Student: What is the target?

Tutor: It is TsaE, a tRNA threonylcarbamoyladenosine biosynthesis protein from an unclassified Elusimicrobiota bacterium. The site is an exposed strand edge, the loop leading into it and a nearby helix.

Student: Here are the sequences.

Target, possibly a single domain: MAEKLKFKKKNLFITSNPSETIKLGKKIAKRLRPGDIIFLYGELGAGKTTLIKGIARGLGIKKLIISPSFVLVKEYPQKNFFHIDLYRIKDFDFLMSGLNEYLSKKNIVAIEWAEKIENLVKPEKNIIKIKINLKENEKREISVETN

Starting minibinder, 87 residues: METERFRIFFDDGARLRVRIHDAEDGQRMVMLFGSYEEAAEAIREIRKNYDPKKLKFEARVIDRRGNRREVELRFENGKLVLTEVQQ

The two are predicted to dock like this:
């Protein structure tokens, strides 16, 4: 049975602060399966990294990597979870970066700035698209769409 | 000397891929650089914020054809030094 049947094809959430965004990330993590690829979209500062922190915690990762913004990948091999941030990639070097190696059937991969590579990932992959829109009064509108 | 050879590789489109292992929890950070200057600045920043005795570096130079060479990283007098690891 396809696991995404338990998670509606399109879902919309509102969060009012970072703590609620983290809690949503934990909720999303409960629905994730090996091989899932999360594409995150949103403006700088919209909350993509905050949501990923929630996802990582929901996957059972207790100690999160705190790093400067130039880190391309944060690897959590004990949980087969990988956080890729494409913000600083100016020219796409997919083969040279080794990013294709993360997109295996055993891994859960979260990709910030996914618009830079979305055309390079085949549609038959299990892709979860998450879009974060900033709203009034520090609120976030977060859509979660499965393929 | 060794560092100057790698400058030629960067000019020809090579990339330096660095994986930093946290020995305590097995978590890792990966970076990709297209120049010495980018690599030196980024790695220097990492070394300021972590105990260098607890970090292990794995580095490779990858050319445009995908050929990989293992390298060692160290700093001498504030300069990044890359040394090819011989078989």
């Amino acid at each position: 049975m396809a696991e995404k049947l338990k998670f509606k094809k399109k879902n919309l959430f509102i969060t009012s602060n970072p703590s609620e965004t983290i809690k949503l990330g934990k909720k999303i993590a409960k629905r994730l399966r090996p091989g899932d690829i999360i594409f995150l979209y949103g403006e700088l500062g919209a909350g993509k990294t905050t949501l990923i922190k929630g996802i990582a915690r929901g996957l059972g990762i207790k100690k999160l990597i705190i790093s400067p913004s130039f880190v391309l990948v944060k690897e959590y091999p004990q949980k087969n979870f990988f956080h890729i941030d494409l913000y600083r990639i100016k020219d796409f070097d997919f083969l040279m970066s080794g990013l294709n190696e993360y997109l295996s059937k055993k891994n859960i991969v979260a990709i910030e700035w996914a618009e830079k590579i979305e055309n390079l990932v085949k549609p038959e992959k299990n892709i979860i698209k998450i879009k974060i829109n900033l709203k009034e009064n520090e609120k976030r509108e977060i859509s979660v769409e499965t393929n | 000397m060794e560092t100057e050879r790698f400058r030629i590789f960067f000019d020809d489109g090579a990339r330096l891929r660095v994986r930093i292992h946290d020995a305590e929890d097995g978590q890792r950070m990966v970076m990709l650089f297209g120049s010495y200057e980018e690599a030196a600045e980024a790695i220097r920043e990492i070394r300021k914020n972590y105990d260098p005795k607890k970090l292990k570096f794995e580095a490779r130079v990858i050319d445009r054809r995908g050929n990989r060479r293992e390298v060692e990283l160290r700093f001498e007098n504030g300069k990044l030094v890359l040394t090819e690891v011989q078989q």

How do they meet?

Tutor: All structures and outcomes here are computed, with binding judged from modelled complexes rather than measurements. The binder's second strand pairs with target L72, V73 and E75, while its helix lies against target P68 and F70. Each round alters the incumbent, the best design so far. Swapped residues always belong to the binder, and their contact partners to the target.

Student: Round one is R15Y+R19M+E24L. R15 rests on M96, R19 forms a salt bridge with E75, and E24 has no steady partner. What happens?

Tutor: Predicted affinity decreases sharply. Y15 moves to F94, M19 only grazes E75, and L24 finds nothing. Losing the charge pair may contribute, though the swaps cannot be separated.

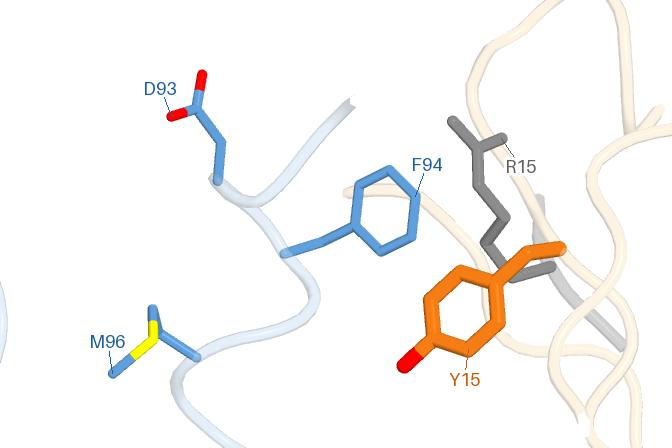
R15Y near target D93, F94 and M96, with the old side chain gray, the new one orange and target residues blue. Only one of the repeated predictions is pictured each time, with dashes for its possible hydrogen bonds; the text counts only contacts that most of the models share.

Student: What about R15H+R17V+R19Y? Besides those M96 and E75 contacts, R17 brushes S97 and Y102.

Tutor: That gives a predicted loss. None of the new side chains holds a contact, and the binder shifts, its D22 pairing with target K63 as its second strand loses some packing. The long arginines may help position it.

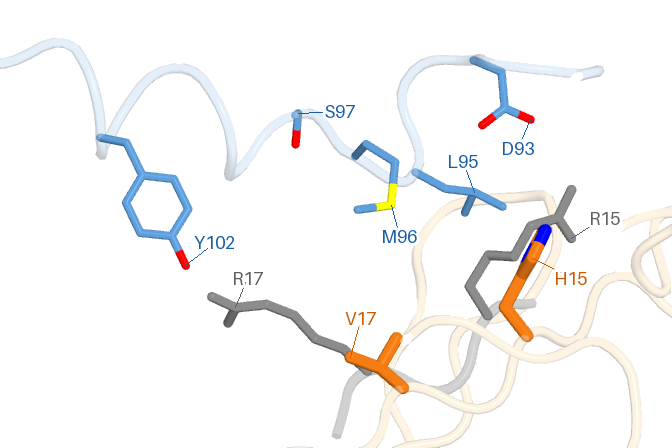
R15H and R17V near target M96, S97 and Y102.

Student: And R17N+Q27E+R64L? Q27 hydrogen-bonds to the K63 backbone and lies against I65 and Y76. R17 and R64 make only glancing contacts.

Tutor: The predicted loss is large. E27 keeps the packing but lacks the hydrogen bond, N17 touches nothing steadily, and L64 skims M96 as before. All three swaps make the binder more negative, which might be unwelcome near target E75 and E101.

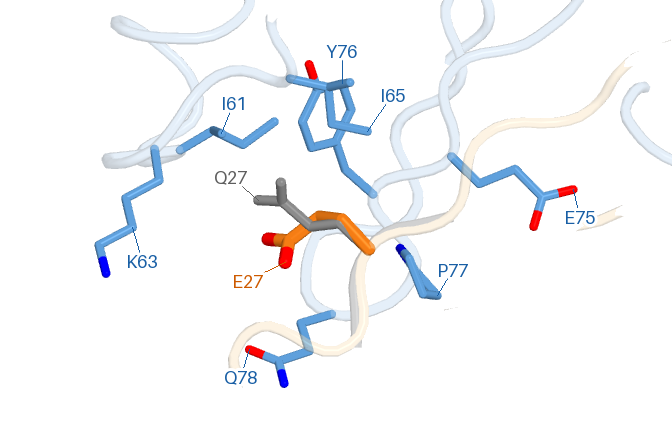
Q27E near target K63, I65 and Y76.

Student: Take R19A+D25I+I62P. R19 and D25 form salt bridges with E75 and K63, and I62 grazes M96.

Tutor: Predicted affinity falls steeply. Both bridges go, although I25 leans on K63, and the binder shifts. Proline also lacks the backbone NH used in sheet pairing, so P62 may disturb the binder's third strand.

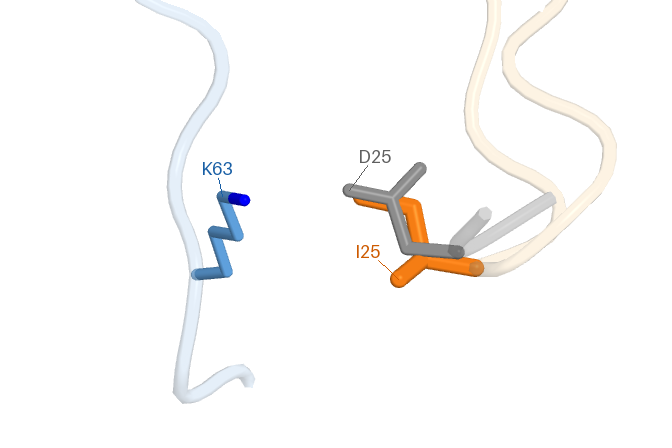
D25I beside target K63.

Student: How does R15Y+R19K+E24R fare? Again, R15 meets M96, R19 pairs with E75, and E24 is free.

Tutor: Predicted affinity decreases. K19 preserves the bridge, but Y15 only skims D91 and F92, and R24 puts positive charge near K63. Repulsion or lost packing could be responsible; keeping the bridge is not enough.

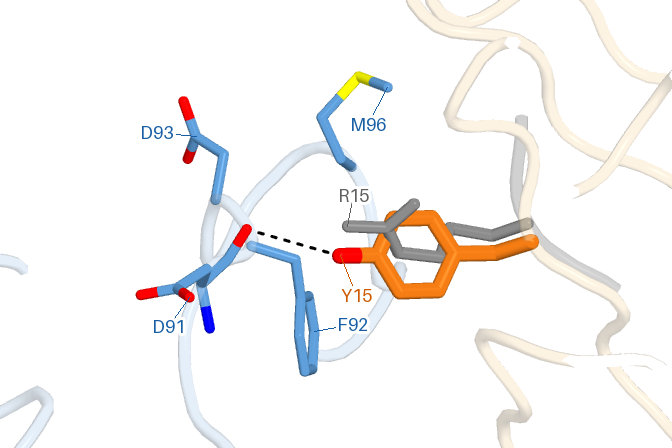
R15Y near target D91, F92 and M96.

Student: Consider Q27W+R28I+R68N. Q27 bonds to K63, R28 contacts P77 and bridges to E75, and R68 bridges to E101.

Tutor: Predicted affinity is about level, so the incumbent stays. Those side-chain polar bonds vanish, but I28 keeps the backbone pairing with E75 and W27 covers I65 and Y76. New packing elsewhere, including binder Y50 against target I66, may compensate.

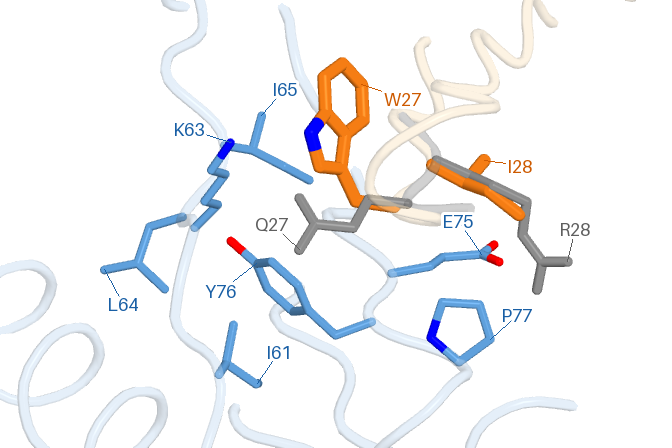
Q27W and R28I near target K63, I65, E75 and Y76.

Student: What of D25T+Q27N+E45I? D25 pairs with K63, Q27 bonds to that residue's backbone, and E45 lies against F70.

Tutor: Predicted affinity increases, making this the incumbent. N27 keeps the hydrogen bond and packing, T25 rests on K63, and binder E24 takes over the salt bridge. I45 offers F70 a nonpolar neighbour, plausibly a better match than glutamate, though no swap earns the credit alone.

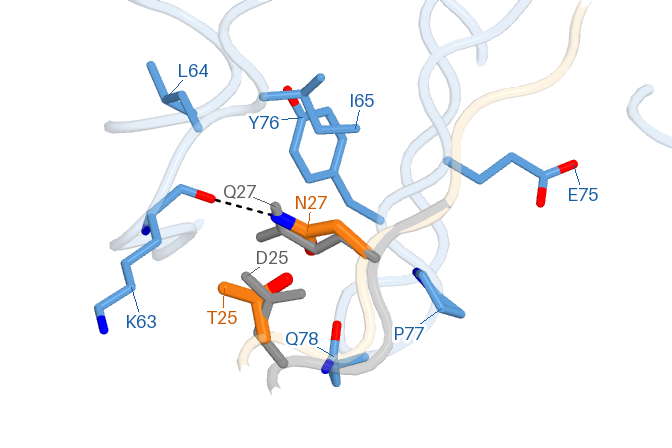
Q27N and D25T near target K63, I65 and Y76.

Student: From there comes N27D+S35T+V61A. Only N27 has steady contacts, with K63, I65 and Y76.

Tutor: The prediction hardly moves, and the swaps are dropped. D27 retains only I65, while T35 and A61 make no steady contact. The binder's E24 bridge goes too, but its L32 gains target L72 and its R64 gains M96, perhaps balancing things.

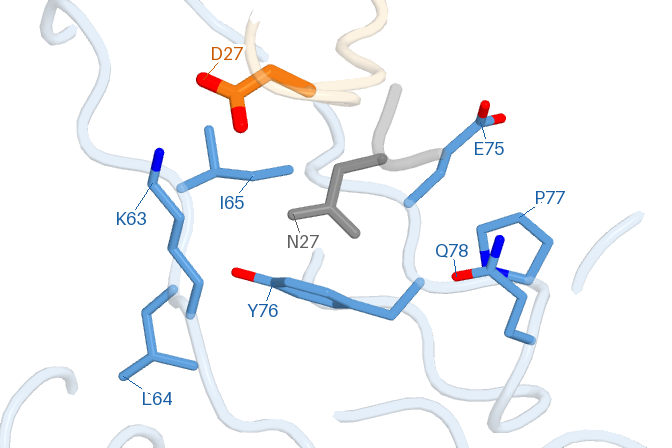
N27D near target K63, I65 and Y76.

Student: And G13P+A42E+D63E? A42 sits against F70, while G13 and D63 graze M96.

Tutor: There is a predicted loss. The M96 contacts stay faint. E42 reaches P68 and F70, but binder I45 and I46 lose F70. A longer, charged side chain probably fits this nonpolar patch poorly.

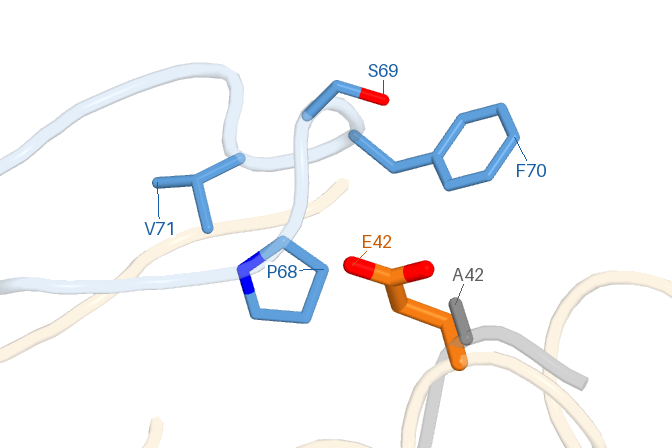
A42E near target P68 and F70.

Student: Suppose R15I+G26Q+N27F. R15 meets M96, G26 brushes P77, and N27 bonds to K63.

Tutor: Predicted affinity drops heavily. I15 contacts F92 and M96, Q26 skims P77 and Q78, and F27 covers K63, I65 and Y76. The hydrogen bond and binder E24's bridge disappear, but both also went in round eight without a net cost, so the contacts leave this drop largely unexplained.

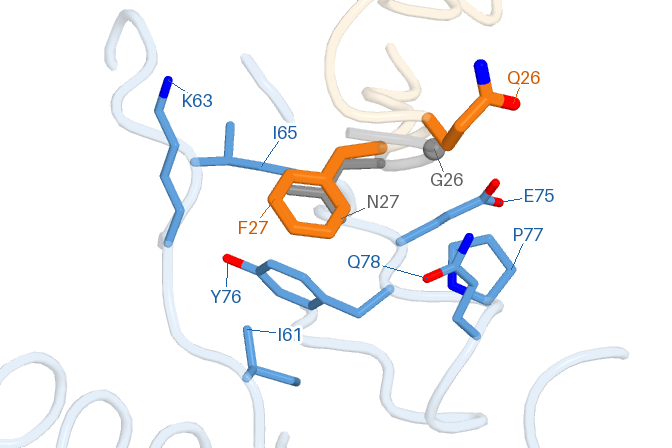
N27F and G26Q near target K63, I65, Y76 and Q78.

Student: What follows from G26F+I45V+R64K? I45 touches F70, while G26 and R64 lightly brush P77 and M96.

Tutor: Essentially no predicted change, so the incumbent stands. F26 reaches Q78, V45 meets P68 and F70, and K64 still skims M96. Valine apparently supplies adequate nonpolar surface here.

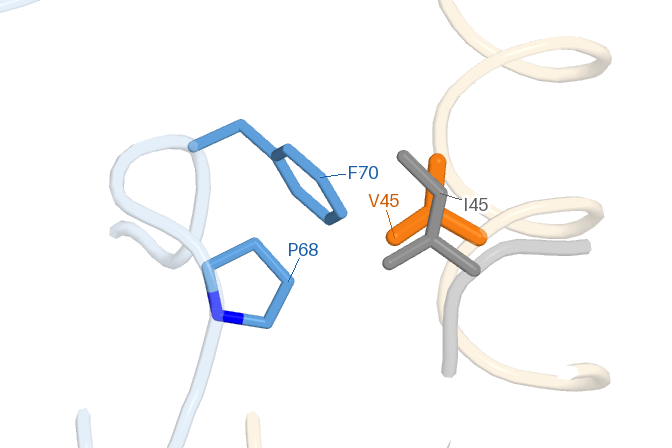
I45V beside target P68 and F70.

Student: How about R19Q+A42V+D63A? R19 bridges to E75, A42 meets F70, and D63 grazes M96.

Tutor: Predicted affinity goes down. Q19 makes a neutral hydrogen bond to E75, V42 keeps F70 while binder I45 loses it, and several binder residues move toward target F94. The missing charge or crowding at F70 could explain it.

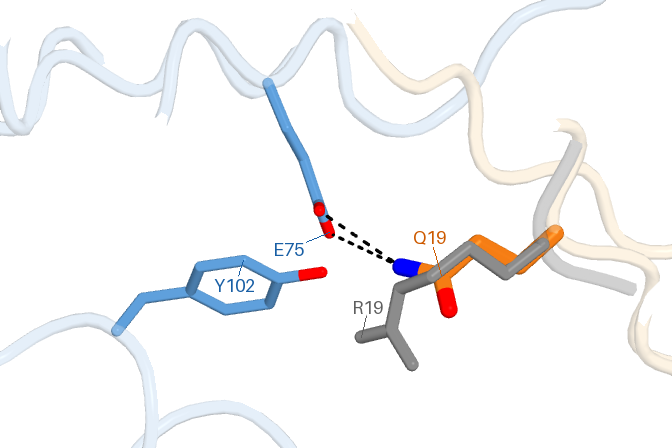
R19Q near target E75 and Y102.

Student: Now M31F+E41K+N49L. M31 lies against F70 and V71, and the other two have no steady partners.

Tutor: This brings a predicted gain and becomes the incumbent. F31 spans P68, F70 and V71, L49 reaches I66, and K41 stays free. Binder I45 and I46 leave F70, but binder M29 and I46 gain S67, and Y50 gains packing with I66. Fuller coverage of this largely nonpolar loop is a likely reason, though the swaps share the credit.

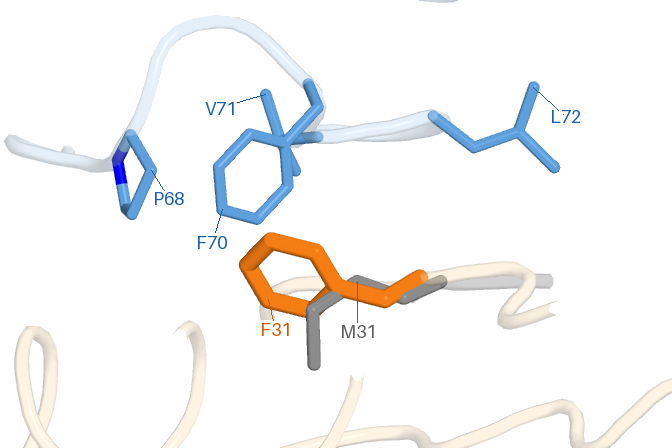
M31F near target P68, F70 and V71.

Student: On that design, what does R19F+V30A+E38Q do? R19 bridges to E75, V30 lies against V73 and E75, and E38 now bridges to R88.

Tutor: It lowers predicted affinity. F19 only brushes E75 and Y102, and Q38 loses its partner. A30 keeps the backbone bonds to L72 and V73 but no longer reaches E75. Two lost charge pairs and thinner packing probably add up.

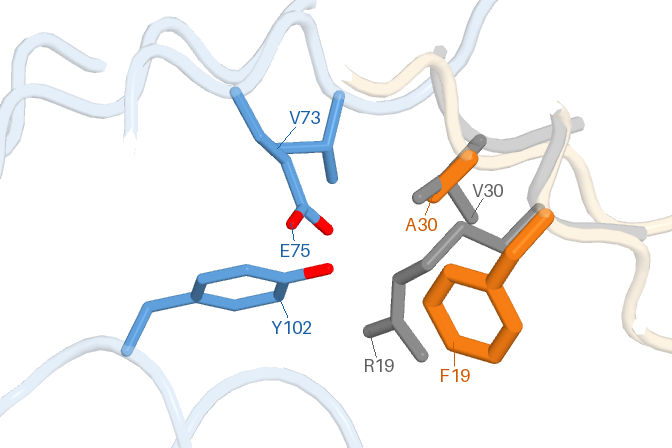
V30A and R19F near target V73, E75 and Y102.

Student: And T25H+N27M+Y50W? T25 and N27 contact K63, while Y50 lies against I66 and hydrogen-bonds to its backbone.

Tutor: The result is a predicted loss. H25 and M27 still pack, but M27 makes no hydrogen bond and W50 just skims I65 and I66. Binder I45 and I46 leave target P68, suggesting that losing the tyrosine hydroxyl unsettles the helix's fit.

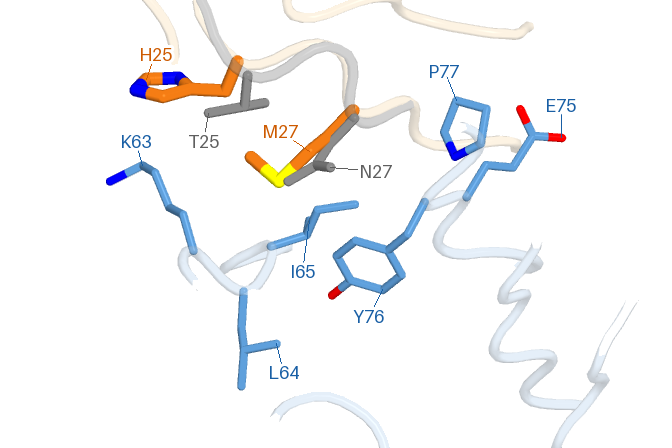
N27M and T25H near target K63, I65 and Y76.

Student: What about R7G+M29L+R60V? M29 touches I65, S67 and V71; neither arginine has a steady partner.

Tutor: Predicted affinity declines. G7 and V60 make no steady contact, L29 misses S67, the helix contacts rearrange, and binder R17 loses a hydrogen bond to target Y102. Branched leucine may fit less well than flexible methionine, though the other swaps could matter indirectly.

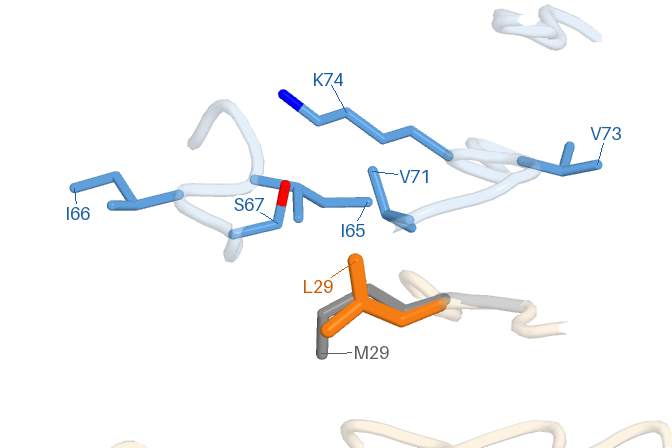
M29L near target I65, S67 and V71.

Student: Take R19F+E24D+L32I. R19 and E24 bridge to E75 and K63, and L32 grazes L72 and I89.

Tutor: A predicted loss follows. I32 settles against L72 and F92, but both bridges go, along with binder R17's hydrogen bond. Aspartate may be too short to reach K63, and the added packing apparently fails to compensate.

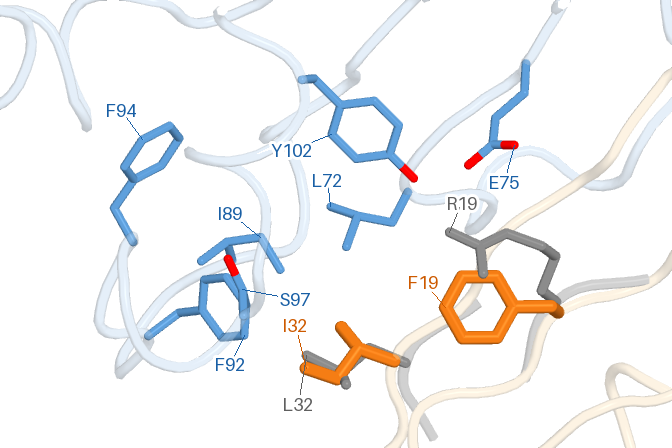
L32I and R19F near target L72, E75, F92 and Y102.

Student: And T25Q+Y50K+R68H? T25 rests on K63, Y50 bonds to I66, and R68 bridges to E101.

Tutor: Predicted affinity decreases. Q25 keeps K63, but K50 merely brushes I66, and H68 only skims M96 and S97. Since round six tolerates losing the E101 bridge, the tyrosine is the stronger suspect, though neither is tested alone.

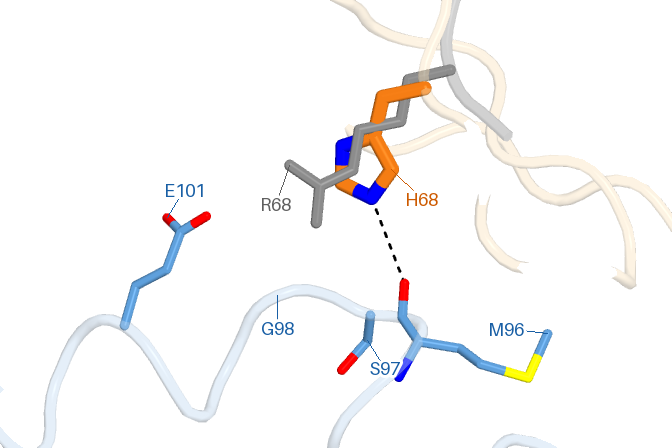
R68H near target M96, S97 and E101.

Student: Which design comes out best?

Tutor: The one from round thirteen, carrying D25T+Q27N+M31F+E41K+E45I+N49L. Its interface is confidently modelled, and its predicted affinity exceeds that of the start.

Final sequence: METERFRIFFDDGARLRVRIHDAETGNRMVFLFGSYEEAAKAIRIIRKLYDPKKLKFEARVIDRRGNRREVELRFENGKLVLTEVQQ

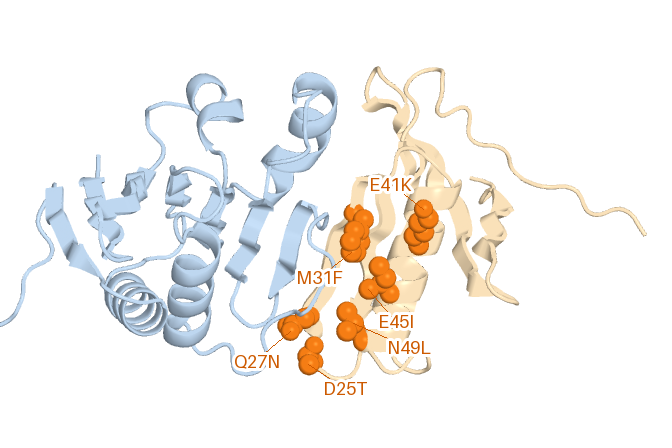
The final complex, with the target pale blue, the binder pale orange and side chains that differ from the start as orange spheres.

Student: So what does this target want from a binder?

Tutor: The predictions favor a strand whose positions 28 and 30 pair with the backbone of target L72, V73 and E75, beside nonpolar cover for the target loop from I65 to V71. On the binder, that means flexible M29, aromatic F31, small A42, and aliphatic side chains at 45, 46 and 49, with Y50 bonding to the target's I66 backbone.

Around this core, they favor binder R19 facing target E75, E24 facing K63, and E38 facing R88. Binder N27 offers both packing and a hydrogen bond, though that bond and those of the R28 and R68 side chains can be traded for other contacts.

They disfavor designs that replace binder R19 or Y50, enlarge A42, put positive charge near target K63, or place proline in a strand. Because the swaps always come in threes, these are patterns across rounds rather than proven effects of single residues.